# Side-chain requirements of a minibinder against bacterioferritin

The target is the iron-storage protein bacterioferritin, with the sequence: MSASLEPVTKASDELKSLLNAAIAREIQVSIQYMWQHVQVVGVKAYAVRDEFKKVAIEEMKHAETIAERLWYLGGTPTTKPAEIKVGTNLKEFLEFDAQAEVEAVEMYRKIIALATQEGDVTTAFIFKEILEDEEEHHDIFTTMLEEL

The starting design is a 94-residue minibinder: ETYFSVVFRFIRRFRRRVGDEGDDAYLAAFLAALAVNATFQENGDVTEEEVDRIVEENAEDVGGVSPDEVRQVKSDARDFLRDLRRLKRELEAQ

Modelled complex:
Amino acid sequence: MSASLEPVTKASDELKSLLNAAIAREIQVSIQYMWQHVQVVGVKAYAVRDEFKKVAIEEMKHAETIAERLWYLGGTPTTKPAEIKVGTNLKEFLEFDAQAEVEAVEMYRKIIALATQEGDVTTAFIFKEILEDEEEHHDIFTTMLEEL
Amino acid sequence: ETYFSVVFRFIRRFRRRVGDEGDDAYLAAFLAALAVNATFQENGDVTEEEVDRIVEENAEDVGGVSPDEVRQVKSDARDFLRDLRRLKRELEAQ
């Protein structure tokens, strides 16, 4: 028997796997939005390029927060991003980003439901706060897309 | 301990140092750490000159990272490389 300290909150393998998918997605979009920040050109670029960087930073902070939670639960967080989709022009950037945010909202709703079912109140709370940010990101990207 | 834990420990330490006003440097440091670790895993090691180049490139791409911040990210990234090398030696000794 190990004498090591174990966490007081336990999580299923399914929940740990979903947290790792979330980490991979957060790393993906951080890189995706940062490269869009670098690559955006044209007259409208001045209006939007700082927004891509601002959101990229928020997603990196999400990745760190989720990784710390997964570590506490006894999982091993990934450093490998999910598939990055940068695009080739501002319209594609925003289309890919809006879709990425829709996918995050759907994923994080599933995580909240599972964490709640397992009695993991802290994981549910963390993802409710992150989900609010992702809905805000979706609104930002869709609003910018509509204004093209 | 895993290579992942070394990466995130570096990032957490860096964020605490720079606070809210250091978000650009934080992004640059985080991206640099991911790139250094990926190169380290692919090649088995990374030179300090490669670490410096990776930091410079990421800081330039991000923008808004002062020369003092670039020097700090380089110093921290070299310490991070030392931690990666230490973990590799520990894992190989088992």
């Amino acid at each position: 028997m190990s004498a090591s300290l174990e966490p007081v909150t336990k999580a299923s393998d399914e929940l740990k796997s979903l947290l790792n998918a979330a980490i991979a997605r957060e790393i993906q979009v951080s890189i995706q939005y940062m490269w869009q920040h670098v690559q955006v050109v044209g007259v409208k670029a001045y209006a939007v390029r700082d927004e891509f960087k601002k959101v990229a930073i928020e997603e990196m902070k999400h990745a760190e927060t989720i990784a710390e939670r997964l570590w506490y639960l006894g999982g091993t967080p990934t450093t490998k991003p999910a598939e990055i989709k940068v695009g080739t022009n501002l319209k594609e950037f925003l289309e890919f980003d809006a879709q990425a945010e829709v996918e995050a909202v759907e994923m994080y709703r599933k995580i909240i439901a599972l964490a709640t079912q397992e009695g993991d109140v802290t994981t549910a709370f963390i993802f409710k706060e992150i989900l609010e940010d992702e809905e805000e990101h979706h609104d930002i990207f869709t609003t910018m897309l509509e204004e093209l | 301990e895993t290579y992942f834990s070394v990466v995130f420990r570096f990032i957490r330490r860096f964020r605490r140092r720079v606070g809210d006003e250091g978000d650009d440097a934080y992004l640059a440091a985080f991206l640099a750490a991911l790139a250094v670790n990926a190169t380290f895993q692919e090649n088995g090691d990374v030179t300090e000159e490669e670490v410096d180049r990776i930091v410079e490139e990421n800081a330039e791409d991000v923008g808004g990272v002062s020369p003092d911040e670039v020097r700090q990210v380089k110093s921290d990234a070299r310490d991070f490389l030392r931690d990666l090398r230490r973990l590799k030696r520990e894992l190989e000794a088992q």

The site is a mostly helical surface of the target, bordered by a loop at T76 to T79. Binder helix 1 lies against this loop and target residues E64, A67, E68 and W71. Helix 2 covers the target's hydrophobic M34, I57 and M60 and pairs with its K53 and K61, while helix 3 reaches its W35 and V38. All structures and binding effects described here are predicted by computation, and none is measured. Each variant is made from the best design so far and compared with it.

## Helix 1 and the charged edge of helix 2

F8Q scores far below the starting design. In helix 1, the binder's F8 rests against target E64, A67 and T79, and with glutamine there the binder cannot be placed reliably. A polar amide is probably a poor substitute for the broad nonpolar ring.

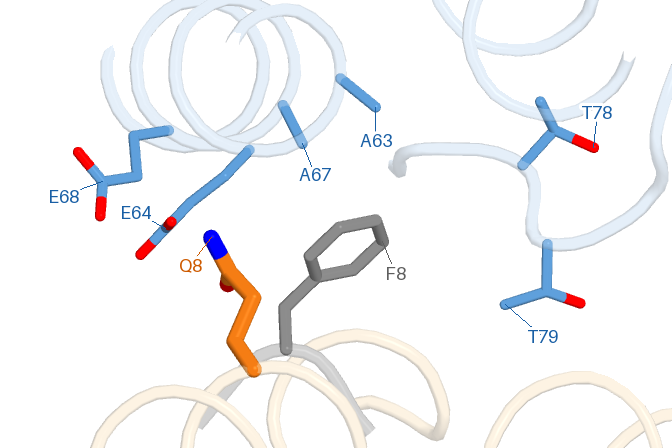
F8Q beside target E64, A67 and T79, with the old side chain in gray, the new one in orange and target residues in blue. Each close-up shows one of several predicted models, with close polar atoms joined by dashes; only those that persist from model to model count as bonds in the text.

R15K with D23M comes out far behind in the prediction. Originally, binder R15 forms a salt bridge with target E64, while binder D23, in helix 2, bridges to target K61 and touches I57. The variant has no dependable bound model. Disturbed charge pairing is a plausible cause, but the two mutations cannot be separated.

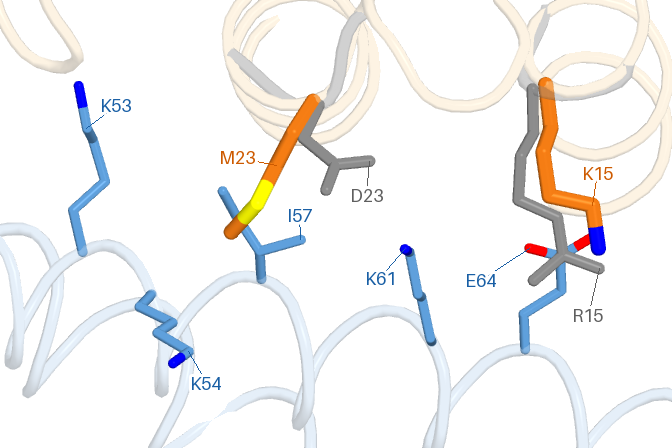
R15K and D23M, overlaid on the earlier pose, near target I57, K61 and E64.

S5D is predicted to be very harmful. The binder's small S5 sits against target W71, and aspartate leaves the complex poorly defined, perhaps because a carboxylate is costly to shield from water beside an indole ring.

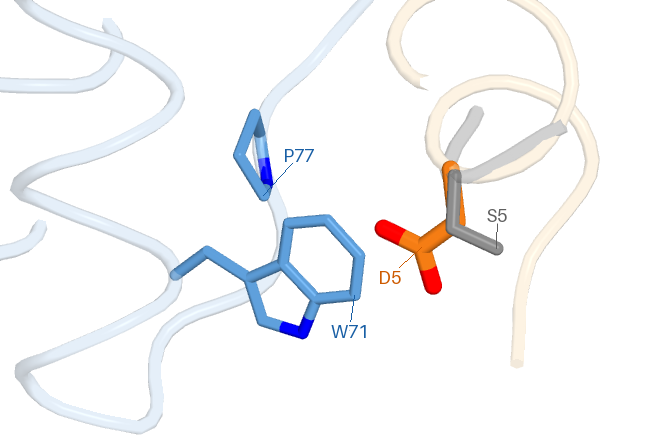
S5D, overlaid on the earlier pose, near target W71 and P77.

With S5F, predicted binding is reduced. Phenylalanine still meets target W71 but finds no further partner. Since both charge and bulk do worse here, the position appears to suit a small, neutral side chain, and serine stays.

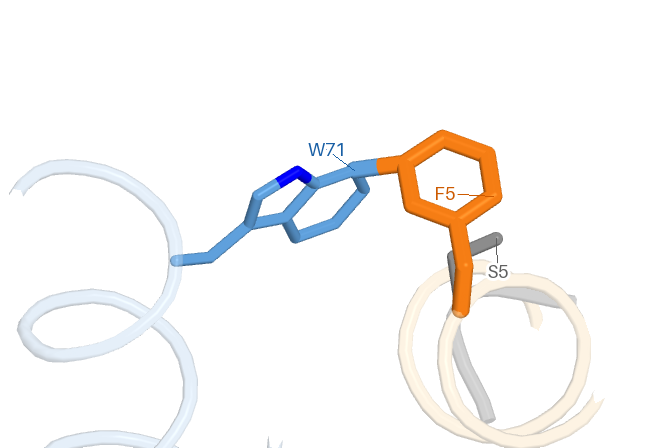
S5F beside target W71.

V7A with R12K leaves predicted binding essentially unchanged. Alanine gives up valine's contact with target T79, while lysine keeps the salt bridge to target E68 without arginine's close packing. Elsewhere, binder T2 gains target T76 and binder L31 loses target M60. The preserved charge may explain the tolerance. Neither mutation is carried forward.

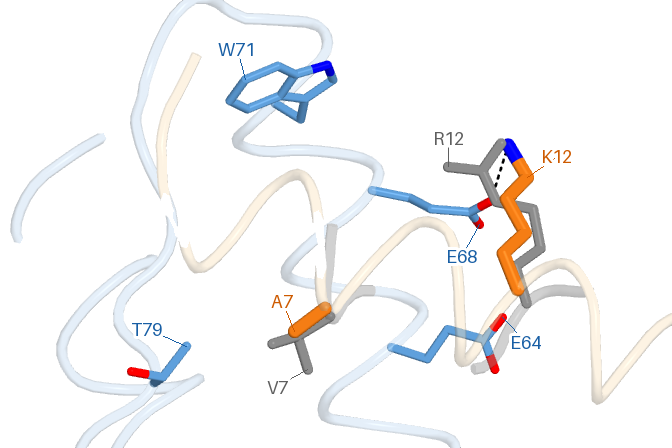
V7A and R12K with target E64, E68, W71 and T79.

D23L scores far below the starting design, and no reliable complex emerges. Leucine could in principle replace the aspartate's contact with target I57, but not its salt bridge to K61. Both variants with a nonpolar residue here fare badly, which suggests that the negative charge matters.

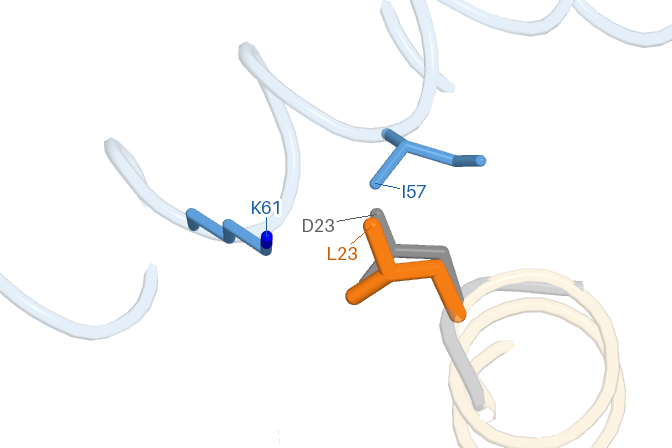
D23L, overlaid on the earlier pose, near target I57 and K61.

## Hydrophobic surfaces and the target loop

F30P greatly reduces predicted binding. The binder's F30 lies against target M60, whereas the proline variant has no settled position on the target. Proline lacks the backbone NH that a helix uses for hydrogen bonding, so distortion of helix 2 is a likely explanation.

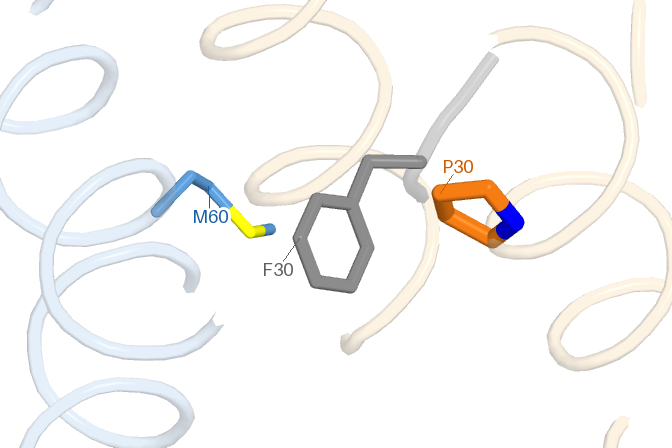
F30P, overlaid on the earlier pose, near target M60.

F4V with R12Y falls far behind in the prediction. Binder F4 spans target A67, P77 and T79, and binder R12 pairs with target E68. Valine has less reach and tyrosine has no positive charge. Either change could be responsible, and the modelled complex is too uncertain to distinguish them.

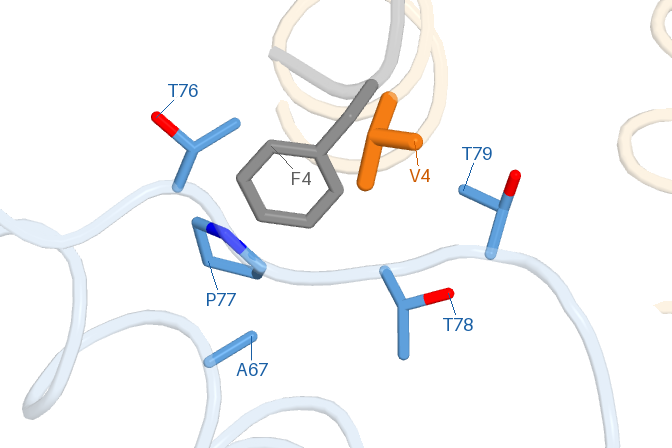
F4V, overlaid on the earlier pose, near target A67, P77 and T79.

D61F comes out ahead in the prediction and gives a new best design so far. In binder helix 3, aspartate lies against target W35 and V38; phenylalanine keeps both and adds M34. A nonpolar ring presumably suits this hydrophobic patch better than a charge does. Nearby contacts also shift: binder L27 gains target M34, binder L31 exchanges that residue for target I31, and the backbone of binder G63 hydrogen-bonds to target K53.

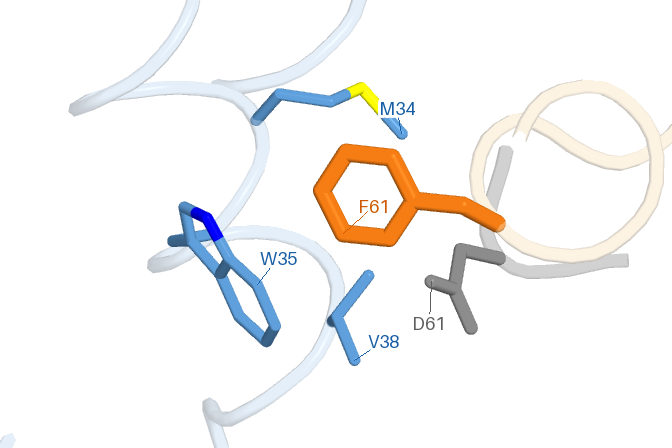
D61F with target M34, W35 and V38.

Adding R12L and F30L to the D61F design is predicted to be very harmful, and the binder's placement becomes uncertain. Leucine at 12 cannot form the salt bridge to target E68, and leucine at 30 changes the shape presented to target M60. Both variants lacking a positive charge at 12 score poorly, although each contains another mutation.

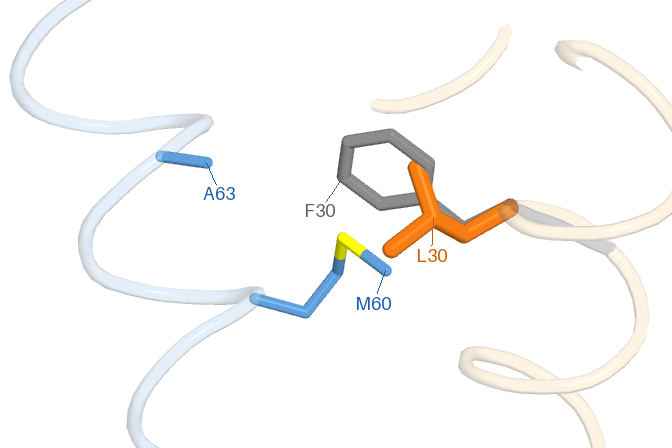
F30L, overlaid on the earlier pose, near target M60 and A63.

F4G with F8W scores far above the D61F design, and both mutations are carried forward. Beforehand, binder F4 covers the target loop from T76 to T79, and binder F8 contacts target A67, P77 and T79. Tryptophan keeps the partners of F8, extends to target I23, I27, A63 and E64, and hydrogen-bonds to the backbone of target T78, which a phenylalanine side chain cannot do.

Glycine at 4 only grazes target P77 and T79, and binder L27 loses target I57. The contacts point to the indole as the source of the gain, but glycine may make room for it, and neither mutation is tested alone.

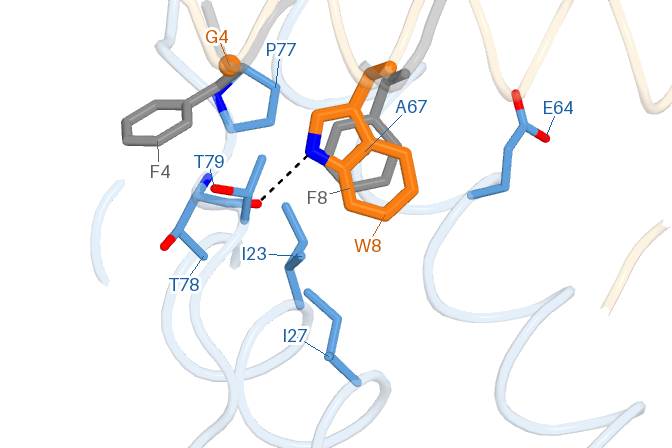
F4G and F8W with target I23, I27, E64, A67 and P77 to T79.

G4S with R12K is predicted to be harmless but brings no clear gain, so it is not kept. Serine replaces glycine's faint contact with a hydrogen bond to the backbone of target P77, and lysine preserves both the packing and the salt bridge at target E68. The new hydrogen bond may simply replace one to water.

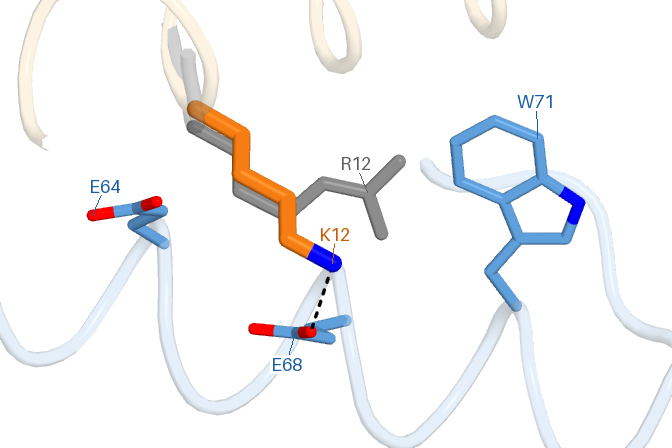
R12K with target E64, E68 and W71.

## Helix 2 along the target's K53 to A63

With D24Y, predicted binding is reduced, and aspartate is retained. Tyrosine trades the salt bridge to target K53 for packing against K53 and I57, while binder R12 picks up target W71. The added contact apparently does not repay the lost charge pair.

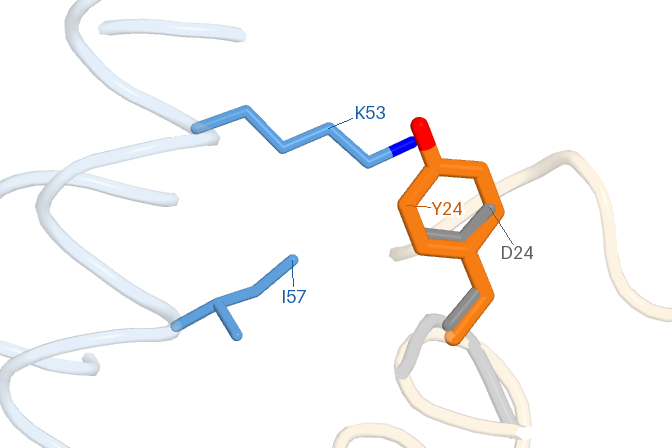
D24Y with target K53 and I57.

F30A is predicted to be helpful and joins the best design so far. Phenylalanine here touches target M60 and A63, and alanine keeps only M60. However, binder W8 gains target M60, and binder R12 and R15 settle against target E64 and K61, respectively. The small side chain may let helix 1 sit closer. Alanine also supports a helix, unlike proline, and frees more space than leucine would.

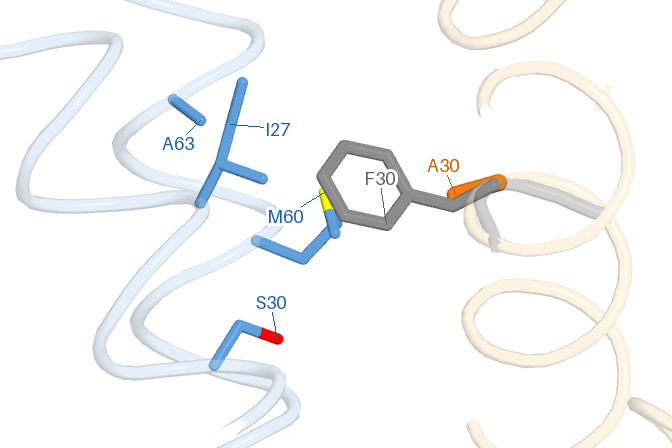
F30A with target I27, S30, M60 and A63.

## Helix 1 near the target's E64 and E68

R16A scores about level with the best design so far and is not adopted. Neither arginine nor alanine makes a lasting contact with the target, which probably explains why this charge is dispensable.

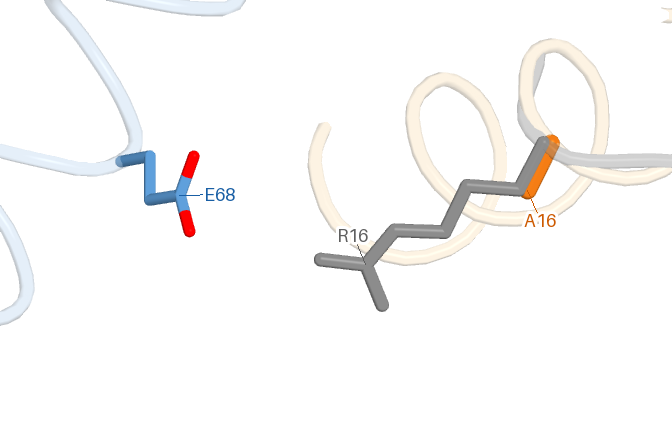
R16A with target E68.

I11V leaves predicted binding about unchanged, so isoleucine stays. Both side chains lie against target E64, and the extra carbon of isoleucine seems to contribute little.

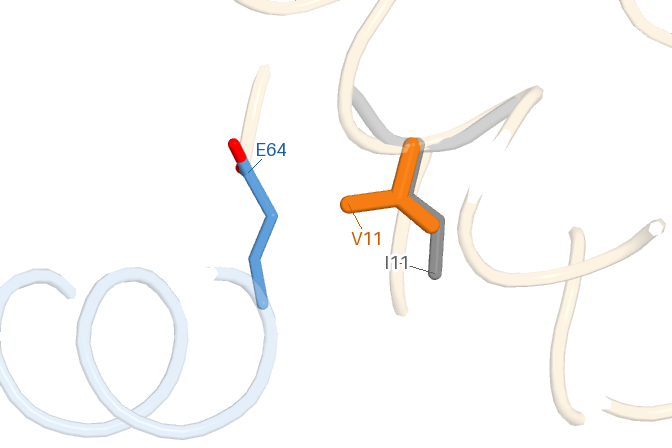
I11V with target E64.

## The interface as a whole

The best design overall carries F4G, F8W, F30A and D61F, and comes out far ahead of the starting design in the prediction, with a confidently modelled interface.

Its sequence is: ETYGSVVWRFIRRFRRRVGDEGDDAYLAAALAALAVNATFQENGDVTEEEVDRIVEENAEFVGGVSPDEVRQVKSDARDFLRDLRRLKRELEAQ

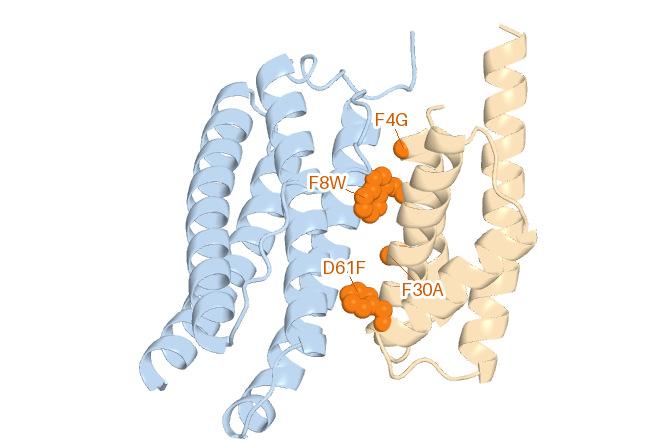
The final complex, with the target in pale blue, the binder in pale orange and side chains that differ from the start as orange spheres.

The predictions favor aromatic anchors at binder positions 8 and 61. Tryptophan at 8, tested together with glycine at 4, spans the target's helices and loop, while phenylalanine at 61 covers target M34, W35 and V38. Between them, binder Y26, L27 and L34 surround target M60, and position 30 does best as a small, helix-forming alanine.

Around this core, the predictions favor complementary charges: acidic binder residues at 23 and 24 for target K61 and K53, and basic ones at 12 and 15 for target E68 and E64. Lysine appears acceptable at 12, whereas its effect at 15 is unresolved. Binder positions 7, 11 and 16 tolerate the smaller residues tried. The changes to avoid, by these predictions, are glutamine at 8, an acidic or bulky residue at 5, proline at 30, and the exchange of a salt bridge for hydrophobic bulk.